The target is YhcF, a DNA-binding transcriptional regulator of the GntR family.

Target sequence: MTLTITLTDGASPSEEIEHQIREEITSGRLGVGTRLPSVRQLAADVGVAAGTVAKAYKRLEADGTVVTSGRGGTRVGERHGAAAQTVVARARELVRAARTEGADLDEAVRVLRAVWDD

Starting nanobody, numbered sequentially along the chain: DVQLVESGGGLVQPGGSLRLSCAASGRTSSLRTMGWFRQAPGKAREFVVAISLSGTTNDAVSLEGRFTISRDNAKNTVYLQINSLRPEDTAVYYCASSKKYIFTNSGYESDYDYWGQGTLVTVSS

The predicted pose of the binder on its target:
């Protein structure tokens, strides 16, 4: 299980943190029930204010991506872990096939859009 | 722009202990994660343990807690305490560092930006 956070000089560190955590959960690298670092701990480690991390966690909690309890801290929610891992497995198969044929990301996305409504 | 220098390797008997050091110099203010990898003869380099700026540690599950990492941010130095040494712990131990926050119990070399030259630990059989 791996969580990697890299901030850029972008305008919104909170959105970067939210997006990167959501990607790790959606990809299955963070499994259901995995405990995230505390708000203060992650803020110290990535060099942002605690409120910045808290905002990211609140947004992840709002759609059930993570769940928070007073006893368990913040953990990966069940709604996004199991279903997302199935979709991710199939997406990895698509990526492998596209790369074998020399297609780039834009081409793979165009194929996905084309078949979405079939 | 970051250099890592390991020290403290040597010959040790089974059951013994050893403490490795890794001093970072240069542009160290951007470093978020420091850790240790090792490479036994004829094997791929494998993750041992890492520590964040705040002191959060993550270790390889297979090492059964015998490896303890600590960090002195004032000295830009990390330490690896290796206890209950076994012959299979014989390896070159590498210090590595990253500009990323990395929370993992299995480390990937591609996540690390800077590497030391390694220090040899030999556990007699």
């Amino acid at each position: 299980m791996t969580l990697t956070i890299t901030l850029t000089d972008g305008a919104s560190p909170s959105e970067e943190i939210e997006h990167q955590i959501r990607e790790e959960i959606t990809s299955g690298r963070l499994g259901v029930g995995t405990r995230l670092p505390s708000v203060r701990q992650l803020a110290a480690d990535v060099g942002v204010a605690a409120g910045t991390v808290a905002k990211a966690y609140k947004r992840l909690e709002a759609d059930g991506t993570v769940v928070t309890s007073g006893r368990g801290g913040t953990r990966v929610g069940e709604r996004h872990g199991a279903a997302a891992q199935t979709v991710v497995a199939r997406a990895r198969e698509l990526v492998r096939a596209a790369r074998t044929e020399g297609a780039d990301l834009d081409e793979a996305v165009r194929v996905l859009r084309a078949v979405w409504d079939d | 722009d970051v250099q890592l220098v390991e020290s403290g390797g040597g010959l040790v008997q089974p059951g013994g202990s050893l403490r490795l050091s890794c001093a970072a110099s240069g542009r160290t203010s951007s470093l978020r994660t420091m850790g240790w990898f090792r490479q036994a003869p004829g094997k791929a380099r494998e993750f041992v343990v890492a520590i964040s700026l705040s002191g959060t540690t993550n270790d390889a599950v297979s090492l059964e807690g015998r490896f303890t990492i600590s960090r002195d941010n004032a000295k830009n130095t990390v330490y690896l305490q290796i206890n209950s040494l076994r012959p299979e712990d014989t390896a070159v131990y590498y210090c590595a560092s990253s500009k990323k926050y990395i929370f993992t119990n299995s480390g990937y070399e591609s996540d690390y930006d800077y590497w030391g030259q390694g220090t040899l630990v030999t556990v007699s059989s």

All structures and binding outcomes here are computed rather than measured, and rest on the assessment of predicted interfaces.

## Trial 1: S52E

Modelling suggests that, upon S52E, the binder loses affinity relative to the starting design, which remains the reference. Ser52, in CDR2, hydrogen-bonds to Asp45 on a target helix, whereas the glutamate variant has no reliable pose. Repulsion between neighbouring carboxylates is a likely cause.

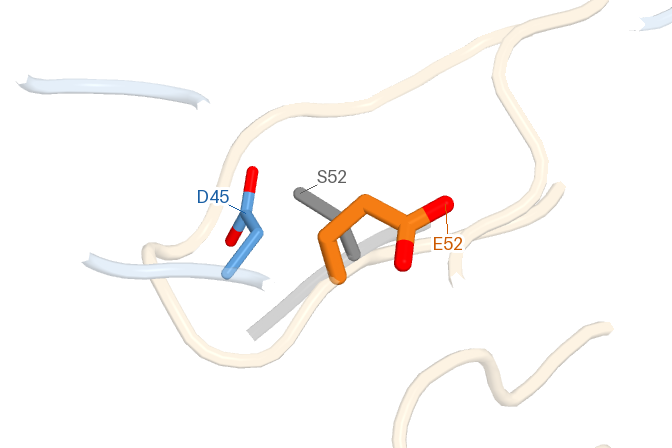
S52E beside target Asp45, with the old side chain in gray, the new in orange and target residues in blue. Here and below, any dashes link polar atoms that lie close in one sampled model; the text follows the consensus of the predictions, so the two can differ.

## Trial 2: S54L

The S54L variant, modelled with the target, is seemingly a weaker binder and is discarded. Ser54 of CDR2 hydrogen-bonds to target Asp45 through both backbone and side chain. With leucine the complex becomes uncertain, perhaps because its bulk keeps the loop backbone from the carboxylate.

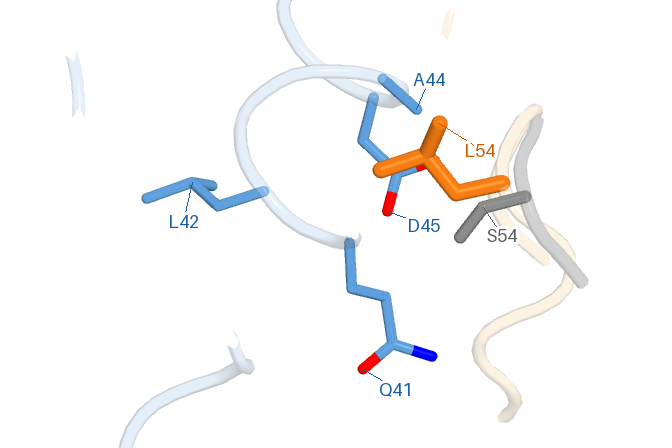
S54L laid onto the reference pose, near target Gln41, Ala44 and Asp45.

## Trial 3: F103S

If F103S is introduced, the reference is predicted to remain the better binder. Phe103, in CDR3, rests against Leu3 of the target's N-terminal strand and forms a backbone hydrogen bond with it. Serine yields no dependable placement and probably offers too little nonpolar surface to support this pairing.

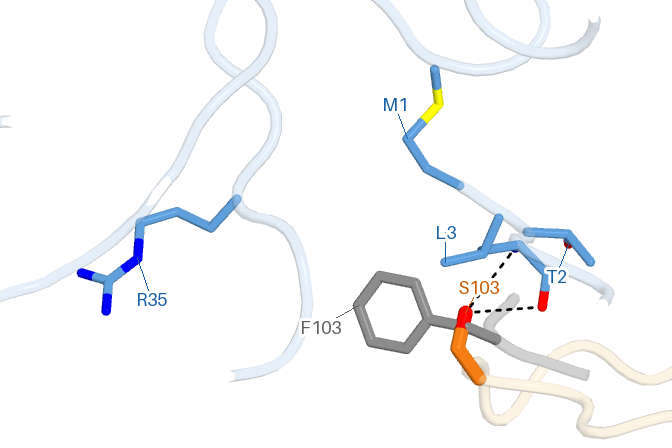
F103S near target Met1, Thr2 and Leu3.

## Trial 4: F103W and T104S

The expectation is that F103W with T104S greatly strengthens binding, and both are carried forward. Trp103 keeps the backbone bond to target Leu3 while extending its packing to Met1 and Pro37. Ser104 reproduces the threonine's contacts with target Met1 and Thr2, and binder Asp111 gains a salt bridge to target Arg29. The broader indole is a plausible contributor, although this trial cannot separate the substitutions.

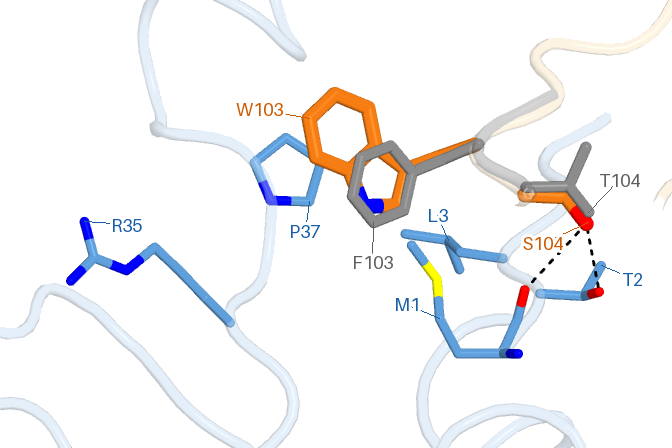
F103W and T104S near target Met1, Thr2, Leu3 and Pro37.

## Trial 5: S106R and Y108R

Upon S106R and Y108R, the modelled binder loses much affinity, and the pair is rejected. In CDR3, Ser106 grazes target Met1 and Thr2, and Tyr108 lies against Thr2. The variant cannot be placed with confidence. Two added positive charges may be unwelcome near target Arg29.

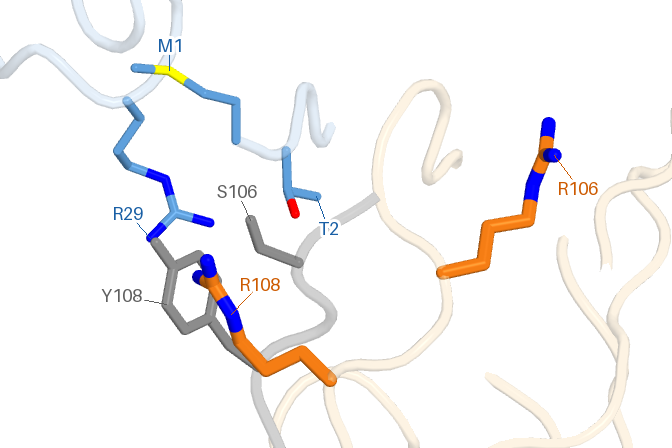
S106R and Y108R near target Met1, Thr2 and Arg29.

## Trial 6: Y101R and Y108G

The Y101R and Y108G variant is predicted to be a far weaker binder and is set aside. Tyr101 of CDR3 contacts target Leu3, Ile5, Pro37, Leu42, Asp45 and Val46, and its backbone pairs with Ile5. No credible pose survives. Arginine probably suits this largely hydrophobic site poorly, but glycine also removes the Tyr108 side chain from target Thr2.

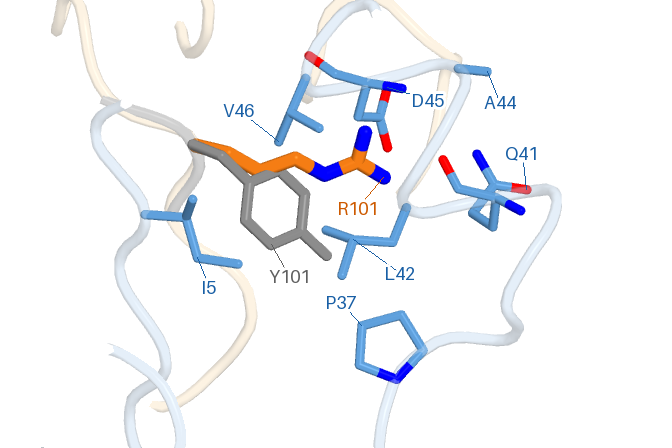
Y101R laid onto the reference pose, among target Ile5, Pro37, Leu42, Asp45 and Val46.

## Trial 7: S54G

With S54G, the reference is outperformed in predicted binding, and the variant replaces it. Glycine gives up the serine's side-chain hydrogen bonds to target Gln41 and Asp45 but keeps the backbone bond to Asp45. Binder Ser52 now packs against Asp45, and Arg32 of CDR1 both leans on target Val46 and bonds to its backbone. The Asp111 salt bridge and the contact of Tyr101 with target Pro37 disappear. Removing the side chain may let CDR2 settle more closely on the helix.

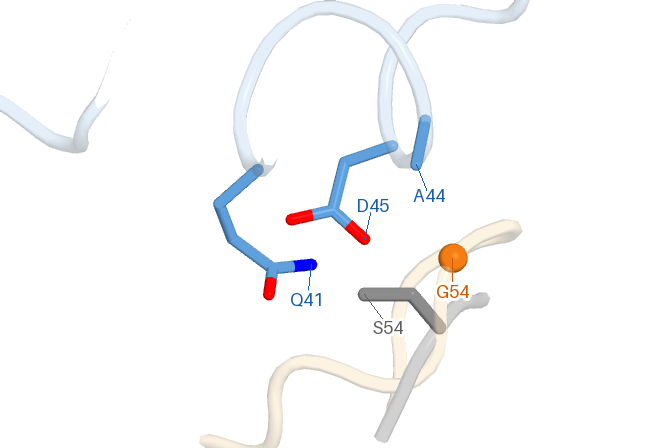
S54G near target Gln41, Ala44 and Asp45.

## Trial 8: Y101E

Y101E is expected to weaken binding severely and is not kept. The tyrosine's packing against target Leu3, Ile5, Leu42 and Val46 gives way to an unresolved complex. This single substitution isolates the importance of position 101, where a carboxylate would presumably be buried among hydrophobic residues and beside target Asp45.

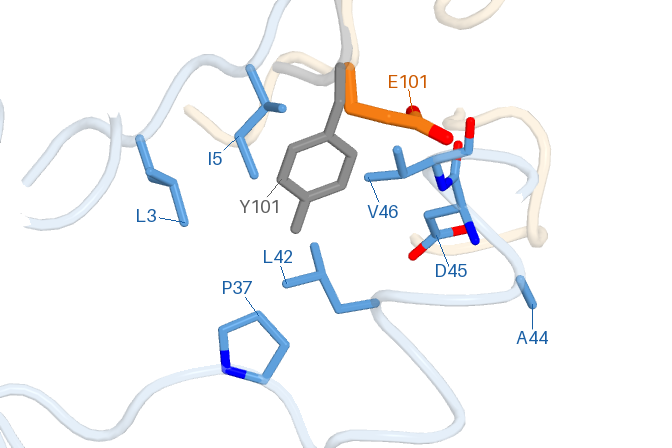
Y101E laid onto the reference pose, among target Leu3, Ile5, Leu42, Asp45 and Val46.

## Trial 9: K99R and N105L

Modelling suggests that K99R with N105L costs much of the binder's affinity, so the reference stands. In CDR3, Lys99 only brushes target Ile5, while Asn105 shares a backbone hydrogen bond with Met1. The variant has no trustworthy pose. Since leucine could form the same backbone bond, the contacts do not explain the loss.

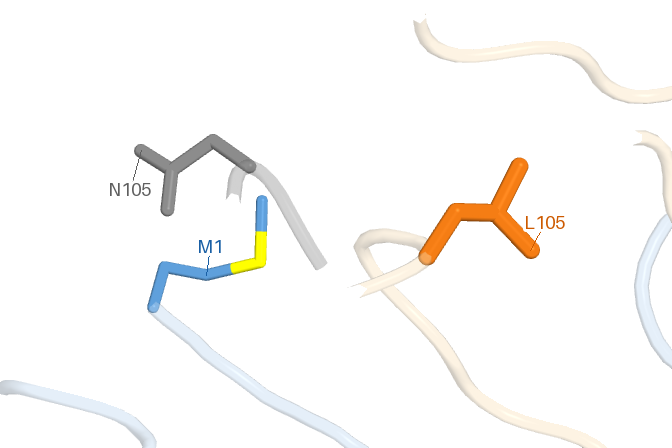
N105L laid onto the reference pose, beside target Met1.

## Trial 10: K99R

The K99R variant, modelled in the complex, is seemingly no different as a binder and is not adopted. Lysine's marginal contact with target Ile5 lapses, and arginine makes no persistent contact of its own. This points to N105L, alone or in combination, as the source of the preceding loss.

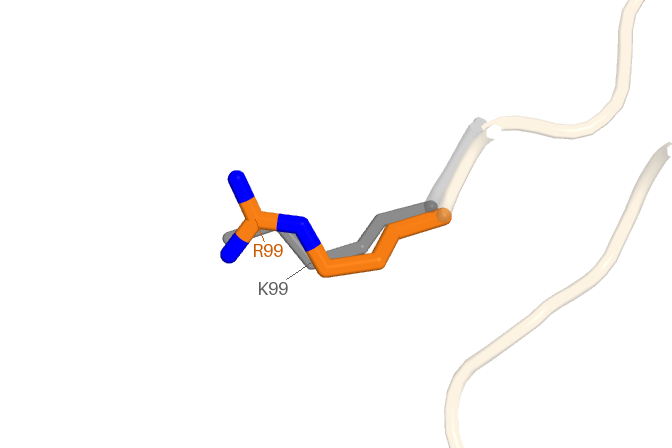
K99R, with no target residue close enough to be drawn.

## Trial 11: S52P

If S52P is made, the reference is predicted to remain by far the better binder. Ser52 packs against and hydrogen-bonds to target Asp45, whereas proline leaves the binding mode undefined. Its ring restricts the backbone and may distort the CDR2 turn that receives the aspartate.

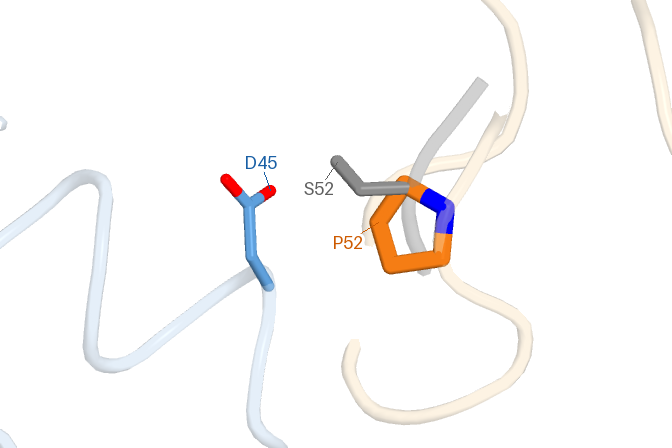
S52P beside target Asp45.

## Trial 12: G54D and K100R

The prediction is that G54D with K100R sharply weakens binding, and neither is retained. Gly54 offers its backbone to target Asp45, and Lys100 of CDR3 lightly touches Thr4, Ile5 and Thr6. No convincing complex emerges. An aspartate facing Asp45 is the more obvious liability, although the arginine's effect is not isolated.

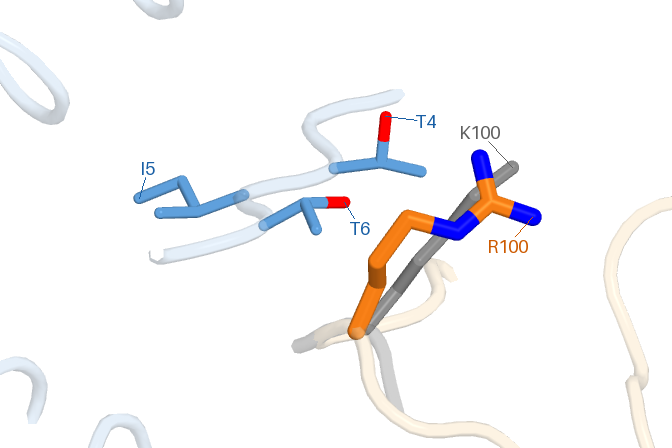
K100R laid onto the reference pose, near target Thr4, Ile5 and Thr6.

## Trial 13: W103F

Upon W103F, the binder's computed affinity falls steeply, so tryptophan stays. In this reference Trp103 covers target Met1, Leu3, Thr34, Leu36 and Pro37. Phenylalanine preserves only the packing and backbone bond with Leu3. Because Ser104 is unchanged, the result supports the tryptophan as a major contributor in trial 4, probably through its wider reach.

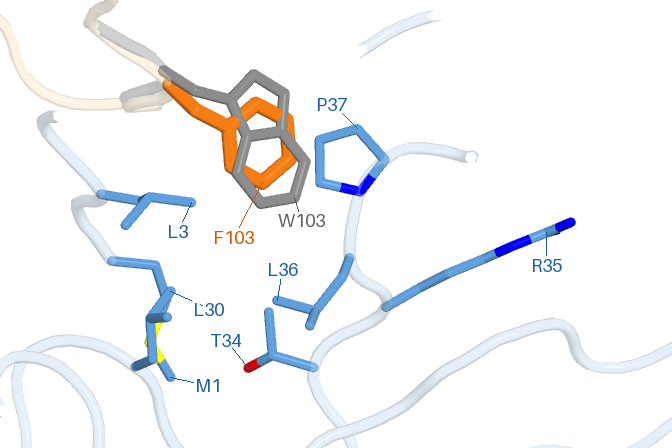
W103F near target Met1, Leu3, Thr34, Leu36 and Pro37.

## Trial 14: R32K and N105F

The modelled R32K and N105F variant is seemingly a much weaker binder and is dropped. Arg32 engages the side chain and backbone of target Val46, and Asn105 pairs with the backbone of Met1. The variant's position on the target is uncertain. Lysine lacks arginine's flat, multiply donating guanidinium group, but a hydrophobic residue at 105 has again accompanied a loss, so either substitution may be responsible.

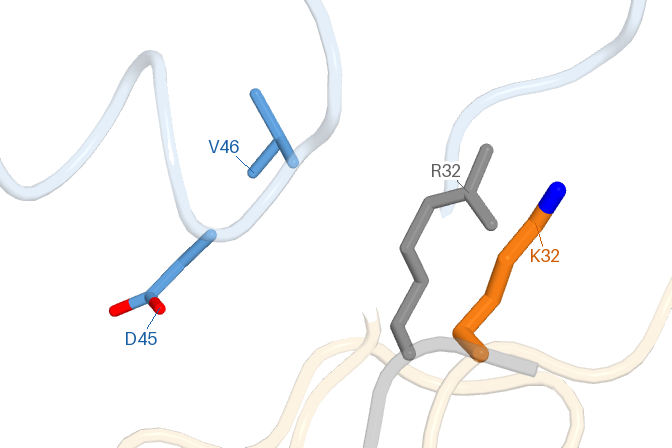
R32K near target Asp45 and Val46.

## Trial 15: S52L and W103K

If S52L and W103K are combined, the reference is predicted to be outperformed, and both are carried forward. Leu52 packs against target Asp45 without the serine's hydrogen bond. Lys103 keeps the backbone bond to Leu3 but packs only against Met1. Elsewhere, binder Arg32 reaches target Leu7, Lys100 takes over from Ile102 against target Thr4, and Ser104 loses its bond to Met1.

The contacts do not readily explain the gain, and neither substitution can be credited alone. Like tryptophan, and unlike phenylalanine, lysine does reach Met1, which may matter more than aromaticity.

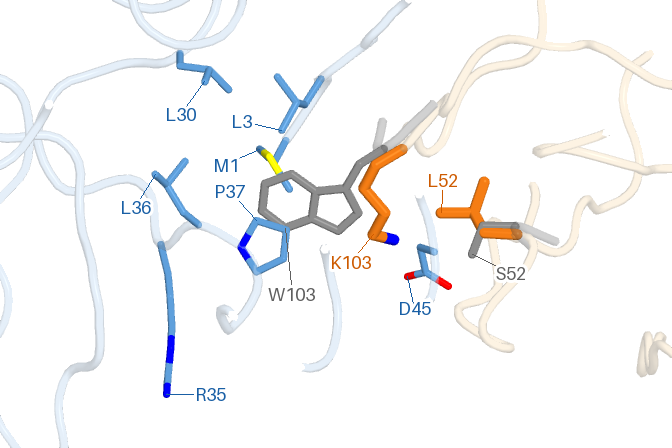
S52L and W103K near target Met1, Leu3, Pro37 and Asp45.

## Trial 16: G54S and T56S

G54S with T56S is expected to weaken binding greatly, leaving the reference in place. Ser54 adds hydrogen bonds to target Gln41 and Asp45 but loses glycine's backbone bond to Ala44. Thr56 of CDR2 bonds to Gln41 and Asp45, whereas Ser56 scarcely contacts them. Binder Gly55 also releases Asp45, and Arg32 leaves target Leu7. In keeping with trial 7, side-chain bonds at 54 seem a poor exchange for a closely seated loop, though T56S may share the cost.

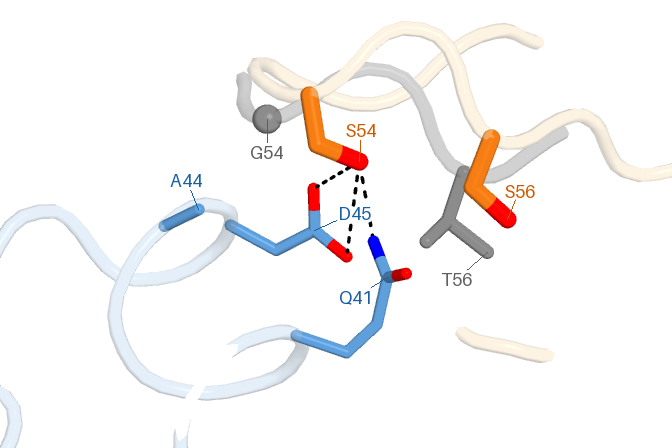
G54S and T56S near target Gln41, Ala44 and Asp45.

## Trial 17: Y101F and K103V

Modelling suggests a large loss of affinity upon Y101F and K103V, and both are discarded. Tyr101 and Lys103 pair with the backbones of target Ile5 and Leu3, but the variant finds no reliable pose. Phenylalanine removes a hydroxyl from a residue that contacts target Asp45, while valine may be too short to reach Met1. Their effects cannot be separated.

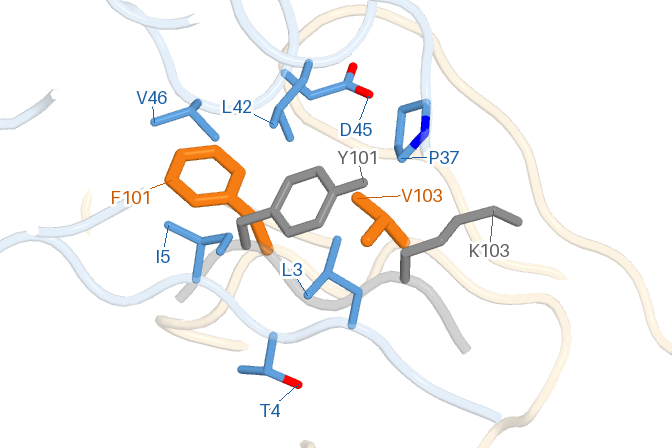
Y101F and K103V near target Leu3, Ile5, Leu42 and Asp45.

## Trial 18: L52N and Y101Q

The L52N and Y101Q variant is predicted to be a far weaker binder and is not kept. Leu52 lies against target Asp45 and Tyr101 fills the site between strand and helix, whereas the two amides give no well-defined complex. Loss of the aromatic ring is a likely cause, so the trial says little about asparagine at 52.

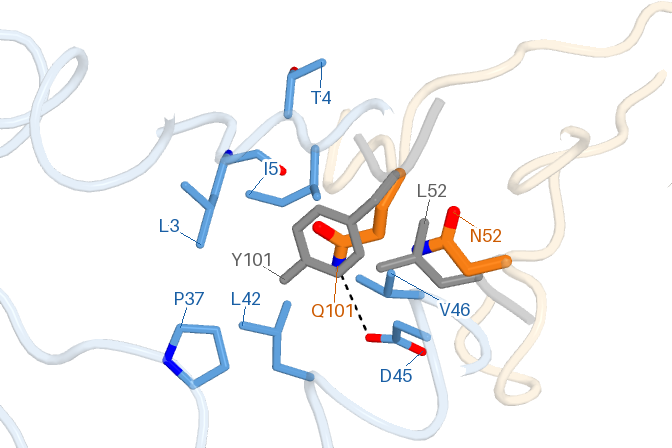
L52N and Y101Q near target Leu3, Ile5, Leu42, Asp45 and Val46.

## The final design

The best design is that of trial 15, which differs from the start by S52L, S54G, F103K and T104S. Its interface is modelled with confidence, and its predicted binding is far stronger than that of the starting design.

Final sequence: DVQLVESGGGLVQPGGSLRLSCAASGRTSSLRTMGWFRQAPGKAREFVVAILLGGTTNDAVSLEGRFTISRDNAKNTVYLQINSLRPEDTAVYYCASSKKYIKSNSGYESDYDYWGQGTLVTVSS

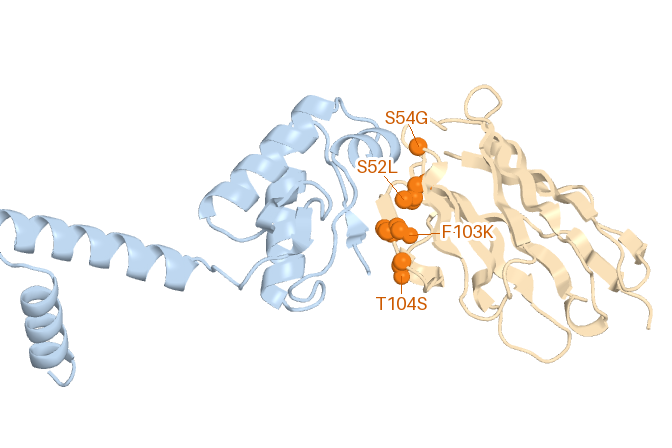
The final complex, with the target in pale blue, the binder in pale orange and the side chains that differ from the start as orange spheres.

## What the target asks of a binder

The predictions favor a CDR3 that pairs with the target's N-terminal strand, through the backbones of binder residues 101 and 103. Tyrosine is preferred at 101, where it fills the hydrophobic site formed by target Leu3, Ile5, Leu42 and Val46. Position 103 appears to need a side chain that reaches target Met1, either tryptophan or, alongside Leu52, lysine. Binder Lys100 and Ser104 add packing against target Thr4 and Thr2.

At the helix, the models favor a CDR2 that surrounds target Asp45, with packing from Leu52 and Leu53 and backbone hydrogen bonds from Gly54, Gly55 and Thr56. Glycine is the best residue tried at 54, Thr56 also bonds to target Gln41, and binder Arg32 extends the interface to Leu7 and Val46.

The predictions argue against glutamate or proline at 52, leucine at 54, glutamate at 101, and serine or phenylalanine at 103. With less certainty, because they were tried only in pairs, they also disfavor aspartate at 54, other replacements of Tyr101, hydrophobic residues at 105, and arginines at 106 and 108.